User: The target is a group-specific protein from Bacillaceae. What site does it offer this 93-residue minibinder?

Target: MKPKRPDKPNLPSIASPLAPPPPLPPVPPPAPPTPPSPIPIPPKFDPCIPIDLCGNIFIQEVLVQPVVLWELGENLTALATISIYNSESSTDPITIEINSNSTHLITVLPGNTNSYTSKYIKSVKILPSSSQNPIYVEGKYCITGRILEK

Starting binder: RKVKVTVTDSNGKSVTVDIDVDDDDDDDDDVVDVSVKVEWDSKGNLDVTARRSKNIYLPPITISIDGKILMKMYLSKGEPKTIKITPNFFYLQ

Expert: The site consists of beta strands and neighboring loops. A binder strand pairs with the target backbone at Leu69, Glu71 and Gly73, while a binder helix lies near target Phe45 and Ile49. All structures and binding changes here are computed, not measured.

User: Each step alters the binder and is compared with the best design so far. What happens with Glu79 to Ala and Phe89 to Leu?

Expert: Glu79 touches target Gly55 and hydrogen-bonds to the backbone of target Asn56; Phe89 rests against target Ile49. The pair is predicted to bind worse and is dropped. Neither smaller side chain holds a steady contact, and the binder shifts, suggesting lost anchoring at one or both positions.

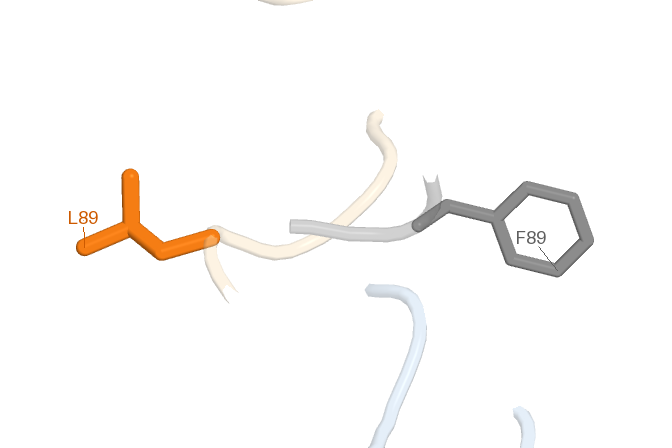
Phe89 to Leu, with the old binder overlaid on the new pose, the old side chain gray and the new orange; target residues, blue in close-ups, are too distant to appear. Here and below, any dashes link polar atoms that lie close in one sampled model; the text goes by what most predictions agree on, which may be fewer bonds.

User: What about Met73 to Asn with Lys84 to Trp?

Expert: Met73 contacts target Leu53, and Lys84 grazes target Ile49 and Pro50. This step is a predicted loss, so the starting design stays. Trp84 reaches target Asp52, but Asn73 only brushes its neighbors. A short polar side chain may be a poor partner for the target's leucine.

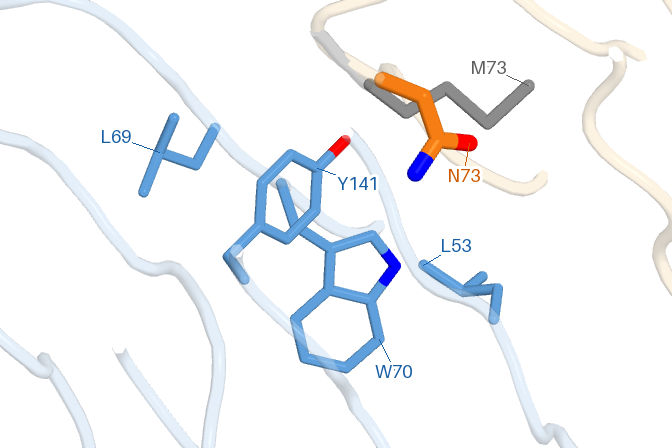
Met73 to Asn, with target Leu53, Leu69, Trp70 and Tyr141.

User: And Pro60 to Glu, Glu79 to Gln, Asn88 to Glu and Phe89 to Gln?

Expert: On the target, these touch Val68, Gly55 and Asn56, Phe45 and Asp46, and Ile49, respectively. The set is predicted to destabilize the complex greatly and is discarded. The binder cannot be placed reliably, so contacts offer no explanation.

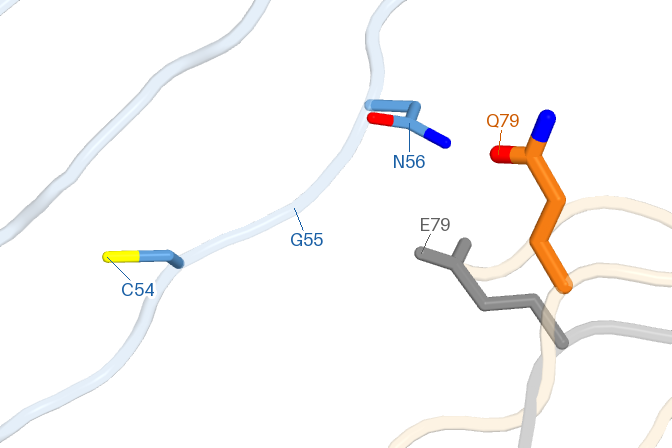
Glu79 to Gln, with target Cys54, Gly55 and Asn56.

User: How do Tyr74 to His, Glu79 to Arg, Lys84 to Leu and Leu92 to Ile fare?

Expert: Tyr74 nestles among target Asn56, Ile57, Val67, Leu69 and Tyr141, and hydrogen-bonds to the backbone of target Phe58. Glu79 holds target Asn56, while Lys84 and Leu92 make glancing contacts. The predicted loss is large, and nothing is kept. His74 retains its main-chain hydrogen bonds but loses most side-chain contacts, and Arg79 puts a positive charge near target Lys140. Both lost packing and repulsion could contribute.

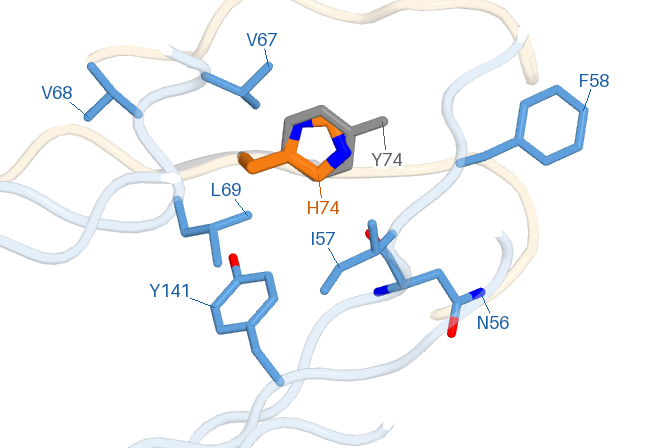
Tyr74 to His, with target residues including Ile57, Phe58, Leu69 and Tyr141.

User: What follows from Lys68 to Ile and Met73 to Leu?

Expert: Lys68 skims target Glu149, and Met73 meets target Leu53. Predicted binding is about the same, and neither substitution is adopted. Ile68 has no lasting contact, while Leu73 touches target Leu53 and Tyr141. A similarly sized hydrophobic residue seems able to stand in for methionine.

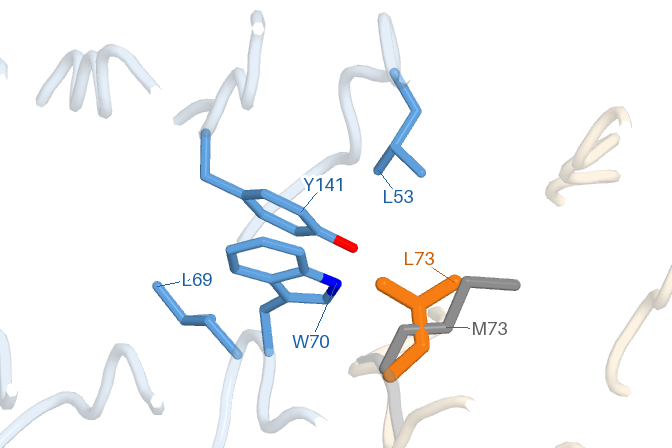
Met73 to Leu, with target Leu53, Leu69, Trp70 and Tyr141.

User: And Lys43 to Asp with Phe89 to Tyr?

Expert: Lys43 has no regular partner on the target; Phe89 leans on target Ile49. The pair is predicted to stabilize the complex, giving a new best design so far. Tyr89 keeps an aromatic ring against that isoleucine, and Asp43 remains out of contact. The contacts do not explain the gain or show which substitution supplies it.

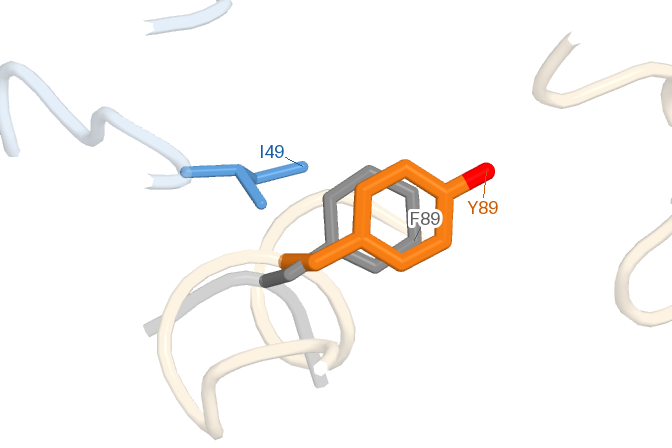
Phe89 to Tyr, with target Ile49.

User: Building on that, what about Lys72 to Arg and Tyr91 to Met?

Expert: Lys72 pairs through its backbone with target Glu71, and Tyr91 touches target Phe45. Predicted binding is essentially unchanged, so neither is retained. Arg72 adds a salt bridge to target Glu71, while Met91 loses the ring's contact. The effects may cancel, or both may be small.

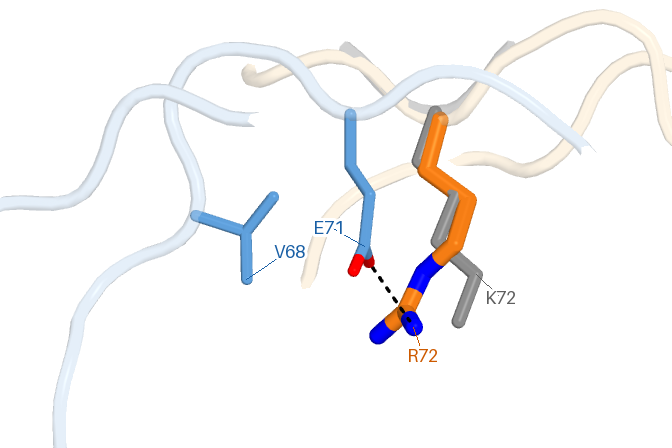
Lys72 to Arg, with target Val68 and Glu71.

User: What do Ile56 to Val, Met71 to Leu, Tyr74 to Arg and Tyr91 to His do?

Expert: Ile56 has no steady contact, Met71 brushes the area around target Trp70, Tyr74 spans target Ile57, Leu69 and their neighbors, and Tyr91 meets target Phe45. The variant is predicted to bind far worse and is dropped. Leu71 reaches target Leu72, but His91 disengages. Arg74 lies along target Val67 through Leu69, giving up target Asn56, Ile57 and Phe58. A flexible, charged chain probably replaces the broad ring poorly.

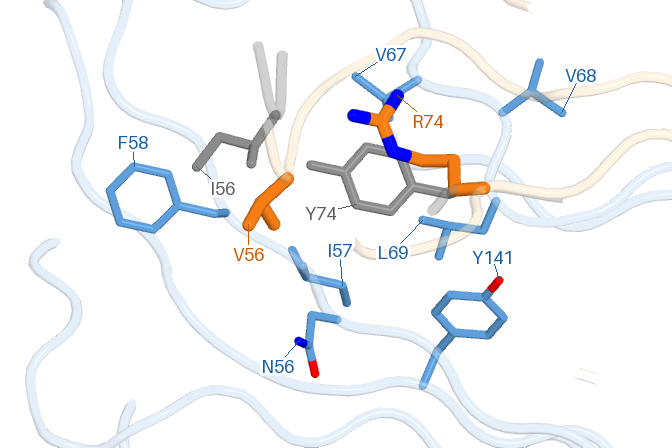
Tyr74 to Arg and Ile56 to Val, with target residues including Phe58, Val67 and Leu69.

User: How about Ser76 to Asp, Glu79 to Gln, Lys81 to Glu and Lys84 to Glu?

Expert: Glu79 and Lys81 hydrogen-bond to the target backbone at Asn56 and Cys54, respectively, and Lys81 also contacts target Leu53. Ser76 and Lys84 touch only lightly. A large predicted loss rules this set out. The binder shifts, and although Gln79 bonds to target Asn56, Glu81 loses the lysine's hold. One plausible reason is that a carboxylate cannot donate a hydrogen bond as lysine can, though the added negative charge may also matter.

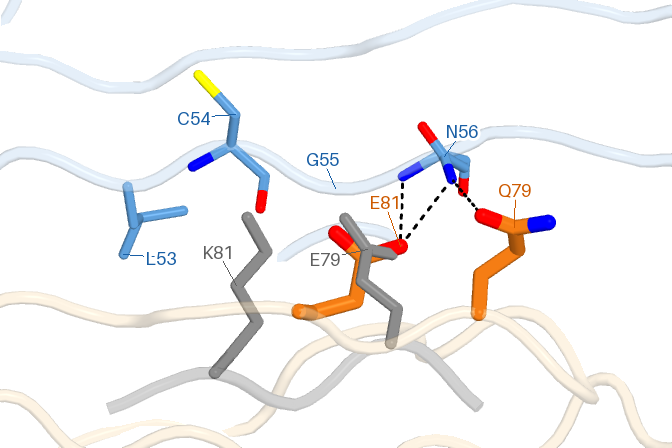
Lys81 to Glu and Glu79 to Gln, with target Leu53 through Asn56.

User: And Ile56 to Val, Leu70 to Phe, Tyr74 to Phe and Leu92 to His?

Expert: Ile56 lacks a partner, Leu70 pairs with the backbone of target Gly73, Tyr74 bonds to target Phe58, and Leu92 touches target Pro47 and Glu149. This step is predicted to destabilize the complex and is not kept. Phe70 gains target Ile49 and Leu76, while His92 keeps only target Pro47. Phe74 loses target Phe58, Asn56 and Ile57, which suggests that the tyrosine hydroxyl helps seat the ring.

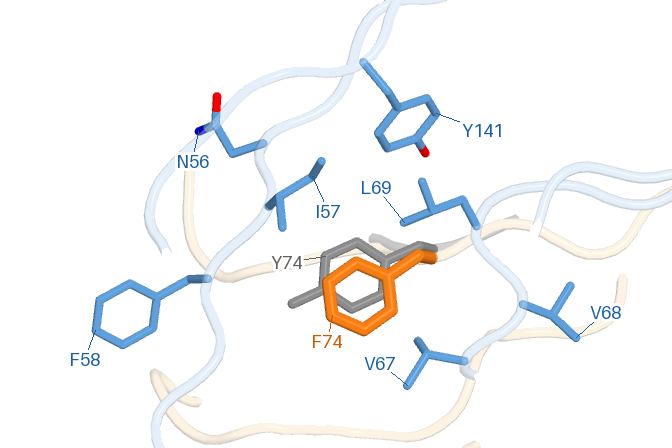
Tyr74 to Phe, with target residues including Asn56, Ile57, Phe58 and Leu69.

User: What about Leu58 to Pro, Leu70 to Phe, Ser76 to Val and Asn88 to Phe?

Expert: Leu58 makes no regular contact, Leu70 pairs with target Gly73, Ser76 grazes target Asn56, and Asn88 touches target Phe45. The variant is predicted to bind better and becomes the best design so far. Phe70 again reaches target Ile49 and Leu76, and Phe88 spreads over target Phe45, Pro47, Cys48 and Ile49. Pro58 and Val76 add little directly. Covering this hydrophobic patch with rings is a likely benefit, although no substitution is isolated.

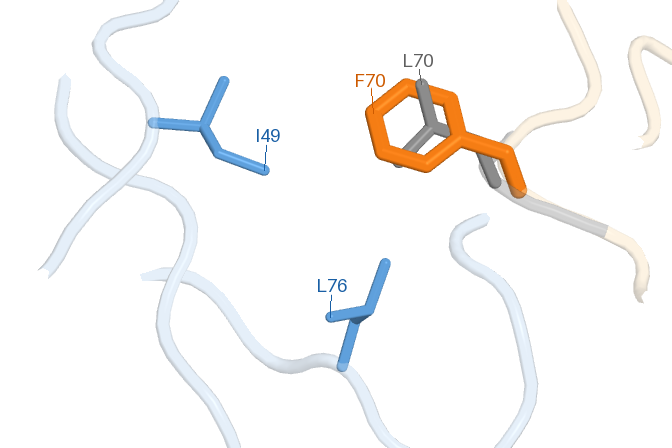
Leu70 to Phe, with target Ile49 and Leu76.

User: From there, what do Pro59 to Ile and Met73 to Ala do?

Expert: Pro59 now rests on target Val67, and Met73 on target Leu53. The pair brings a large predicted loss and is discarded. Both contacts disappear, with Ala73 merely skimming target Val68 and Leu69. Alanine is probably too short, and removing proline may loosen the binder's loop.

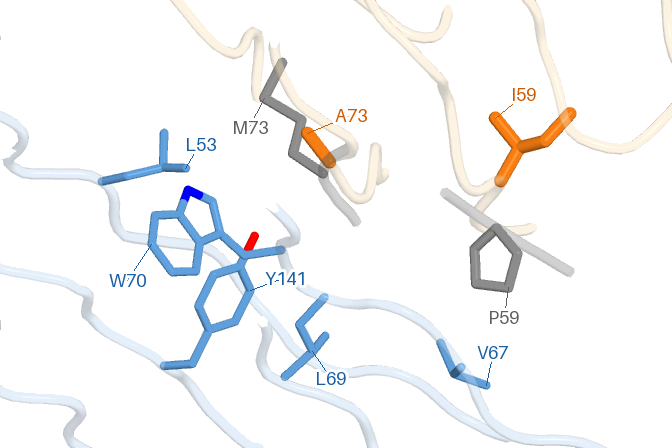
Met73 to Ala and Pro59 to Ile, with target residues including Leu53 and Val67.

User: And Met73 to Glu, Tyr74 to Gly, Lys84 to Trp and Leu92 to Val?

Expert: Met73 meets target Leu53, Tyr74 fills its niche by target Ile57, Lys84 brushes target Ile49 and Pro50, and Leu92 touches target Glu149. The set is predicted to destabilize the complex severely and is dropped. Glu73 hydrogen-bonds to target Tyr141, Gly74 keeps only backbone bonds, and Trp84 and Val92 hardly engage. Strand pairing apparently cannot compensate for lost side-chain packing.

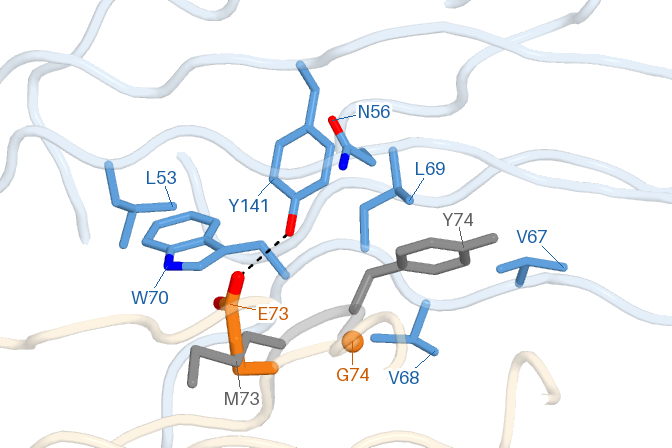
Tyr74 to Gly and Met73 to Glu, with target residues including Leu53, Leu69 and Tyr141.

User: How do Pro60 to Val, Glu79 to Trp, Lys81 to Tyr and Tyr89 to Glu fare?

Expert: Their target partners are, in order, Val68, Gly55 and Asn56, Cys54, and Ile49 and Leu76. The variant is predicted to bind much worse and is set aside. Val60 and Tyr81 keep their partners, and Tyr81 adds target Leu53, but Trp79 and Glu89 lose theirs. The indole may fit poorly, and a charge is probably unwelcome beside the hydrophobic patch.

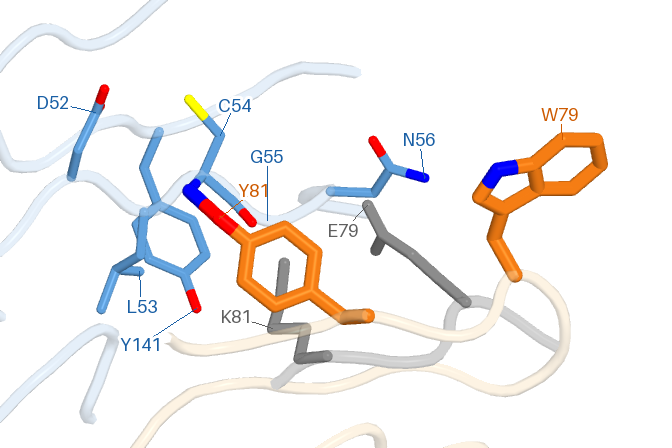
Lys81 to Tyr and Glu79 to Trp, with target Asp52 through Asn56 and Tyr141.

User: What about Tyr57 to Gln, Phe70 to Lys, Met71 to Arg and Glu79 to Arg?

Expert: Tyr57 contacts target Glu61 and Val67, Phe70 covers target Ile49 and Leu76, Met71 meets target Trp70, and Glu79 holds target Gly55 and Asn56. The predicted loss is large, so none is carried forward. No dependable pose emerges, leaving it a guess that trading hydrophobic contacts for positive charges is responsible.

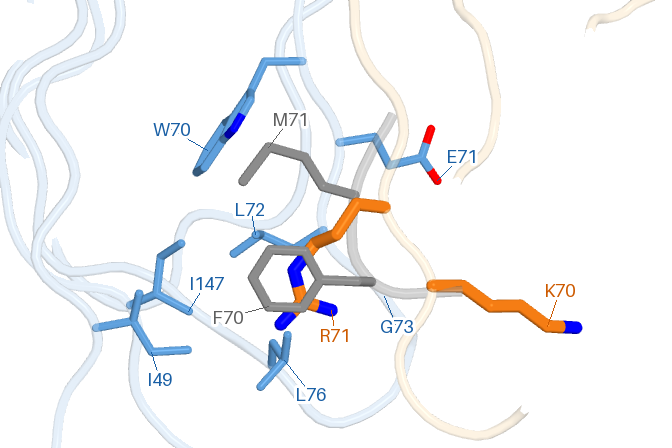
Met71 to Arg and Phe70 to Lys, overlaid on the earlier design's pose, with target residues including Ile49, Trp70 and Leu76.

User: Which design is best overall?

Expert: The one combining Lys43 to Asp, Leu58 to Pro, Leu70 to Phe, Ser76 to Val, Asn88 to Phe and Phe89 to Tyr. It is predicted to bind far better than the start, with a confidently modelled interface.

Final binder: RKVKVTVTDSNGKSVTVDIDVDDDDDDDDDVVDVSVKVEWDSDGNLDVTARRSKNIYPPPITISIDGKIFMKMYLVKGEPKTIKITPFYFYLQ

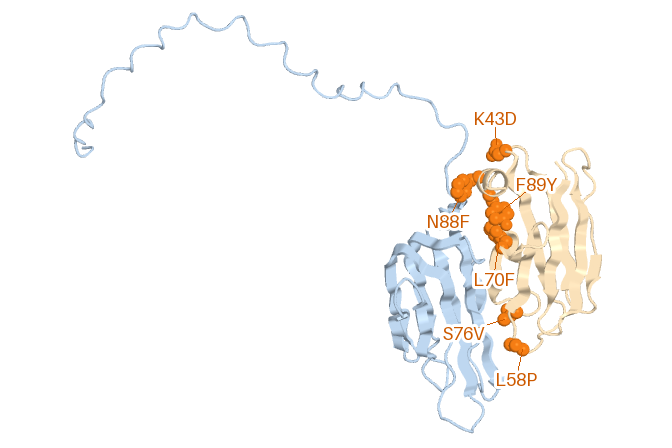
The final complex, with the target pale blue, the binder pale orange and side chains that differ from the start as orange spheres.

User: So what does this target want from a binder?

Expert: Since substitutions come in groups, each preference is an inference. The predictions favor a binder strand paired through positions 70, 72 and 74, with tyrosine at 74 for both packing and hydrogen bonding, and methionine or leucine at 73 against target Leu53. They favor aromatic rings at binder positions 70, 88 and 89, over the patch formed by target Phe45, Ile49 and Leu76. They also support keeping binder Pro59 and Pro60 against the target's valines, and binder Glu79 and Lys81 bonded to its backbone; every variant replacing Glu79 or Tyr74 is a predicted loss. They disfavor small or polar residues at binder position 73, added acidic residues across positions 76 to 84, and charges in place of the rings covering the hydrophobic patch.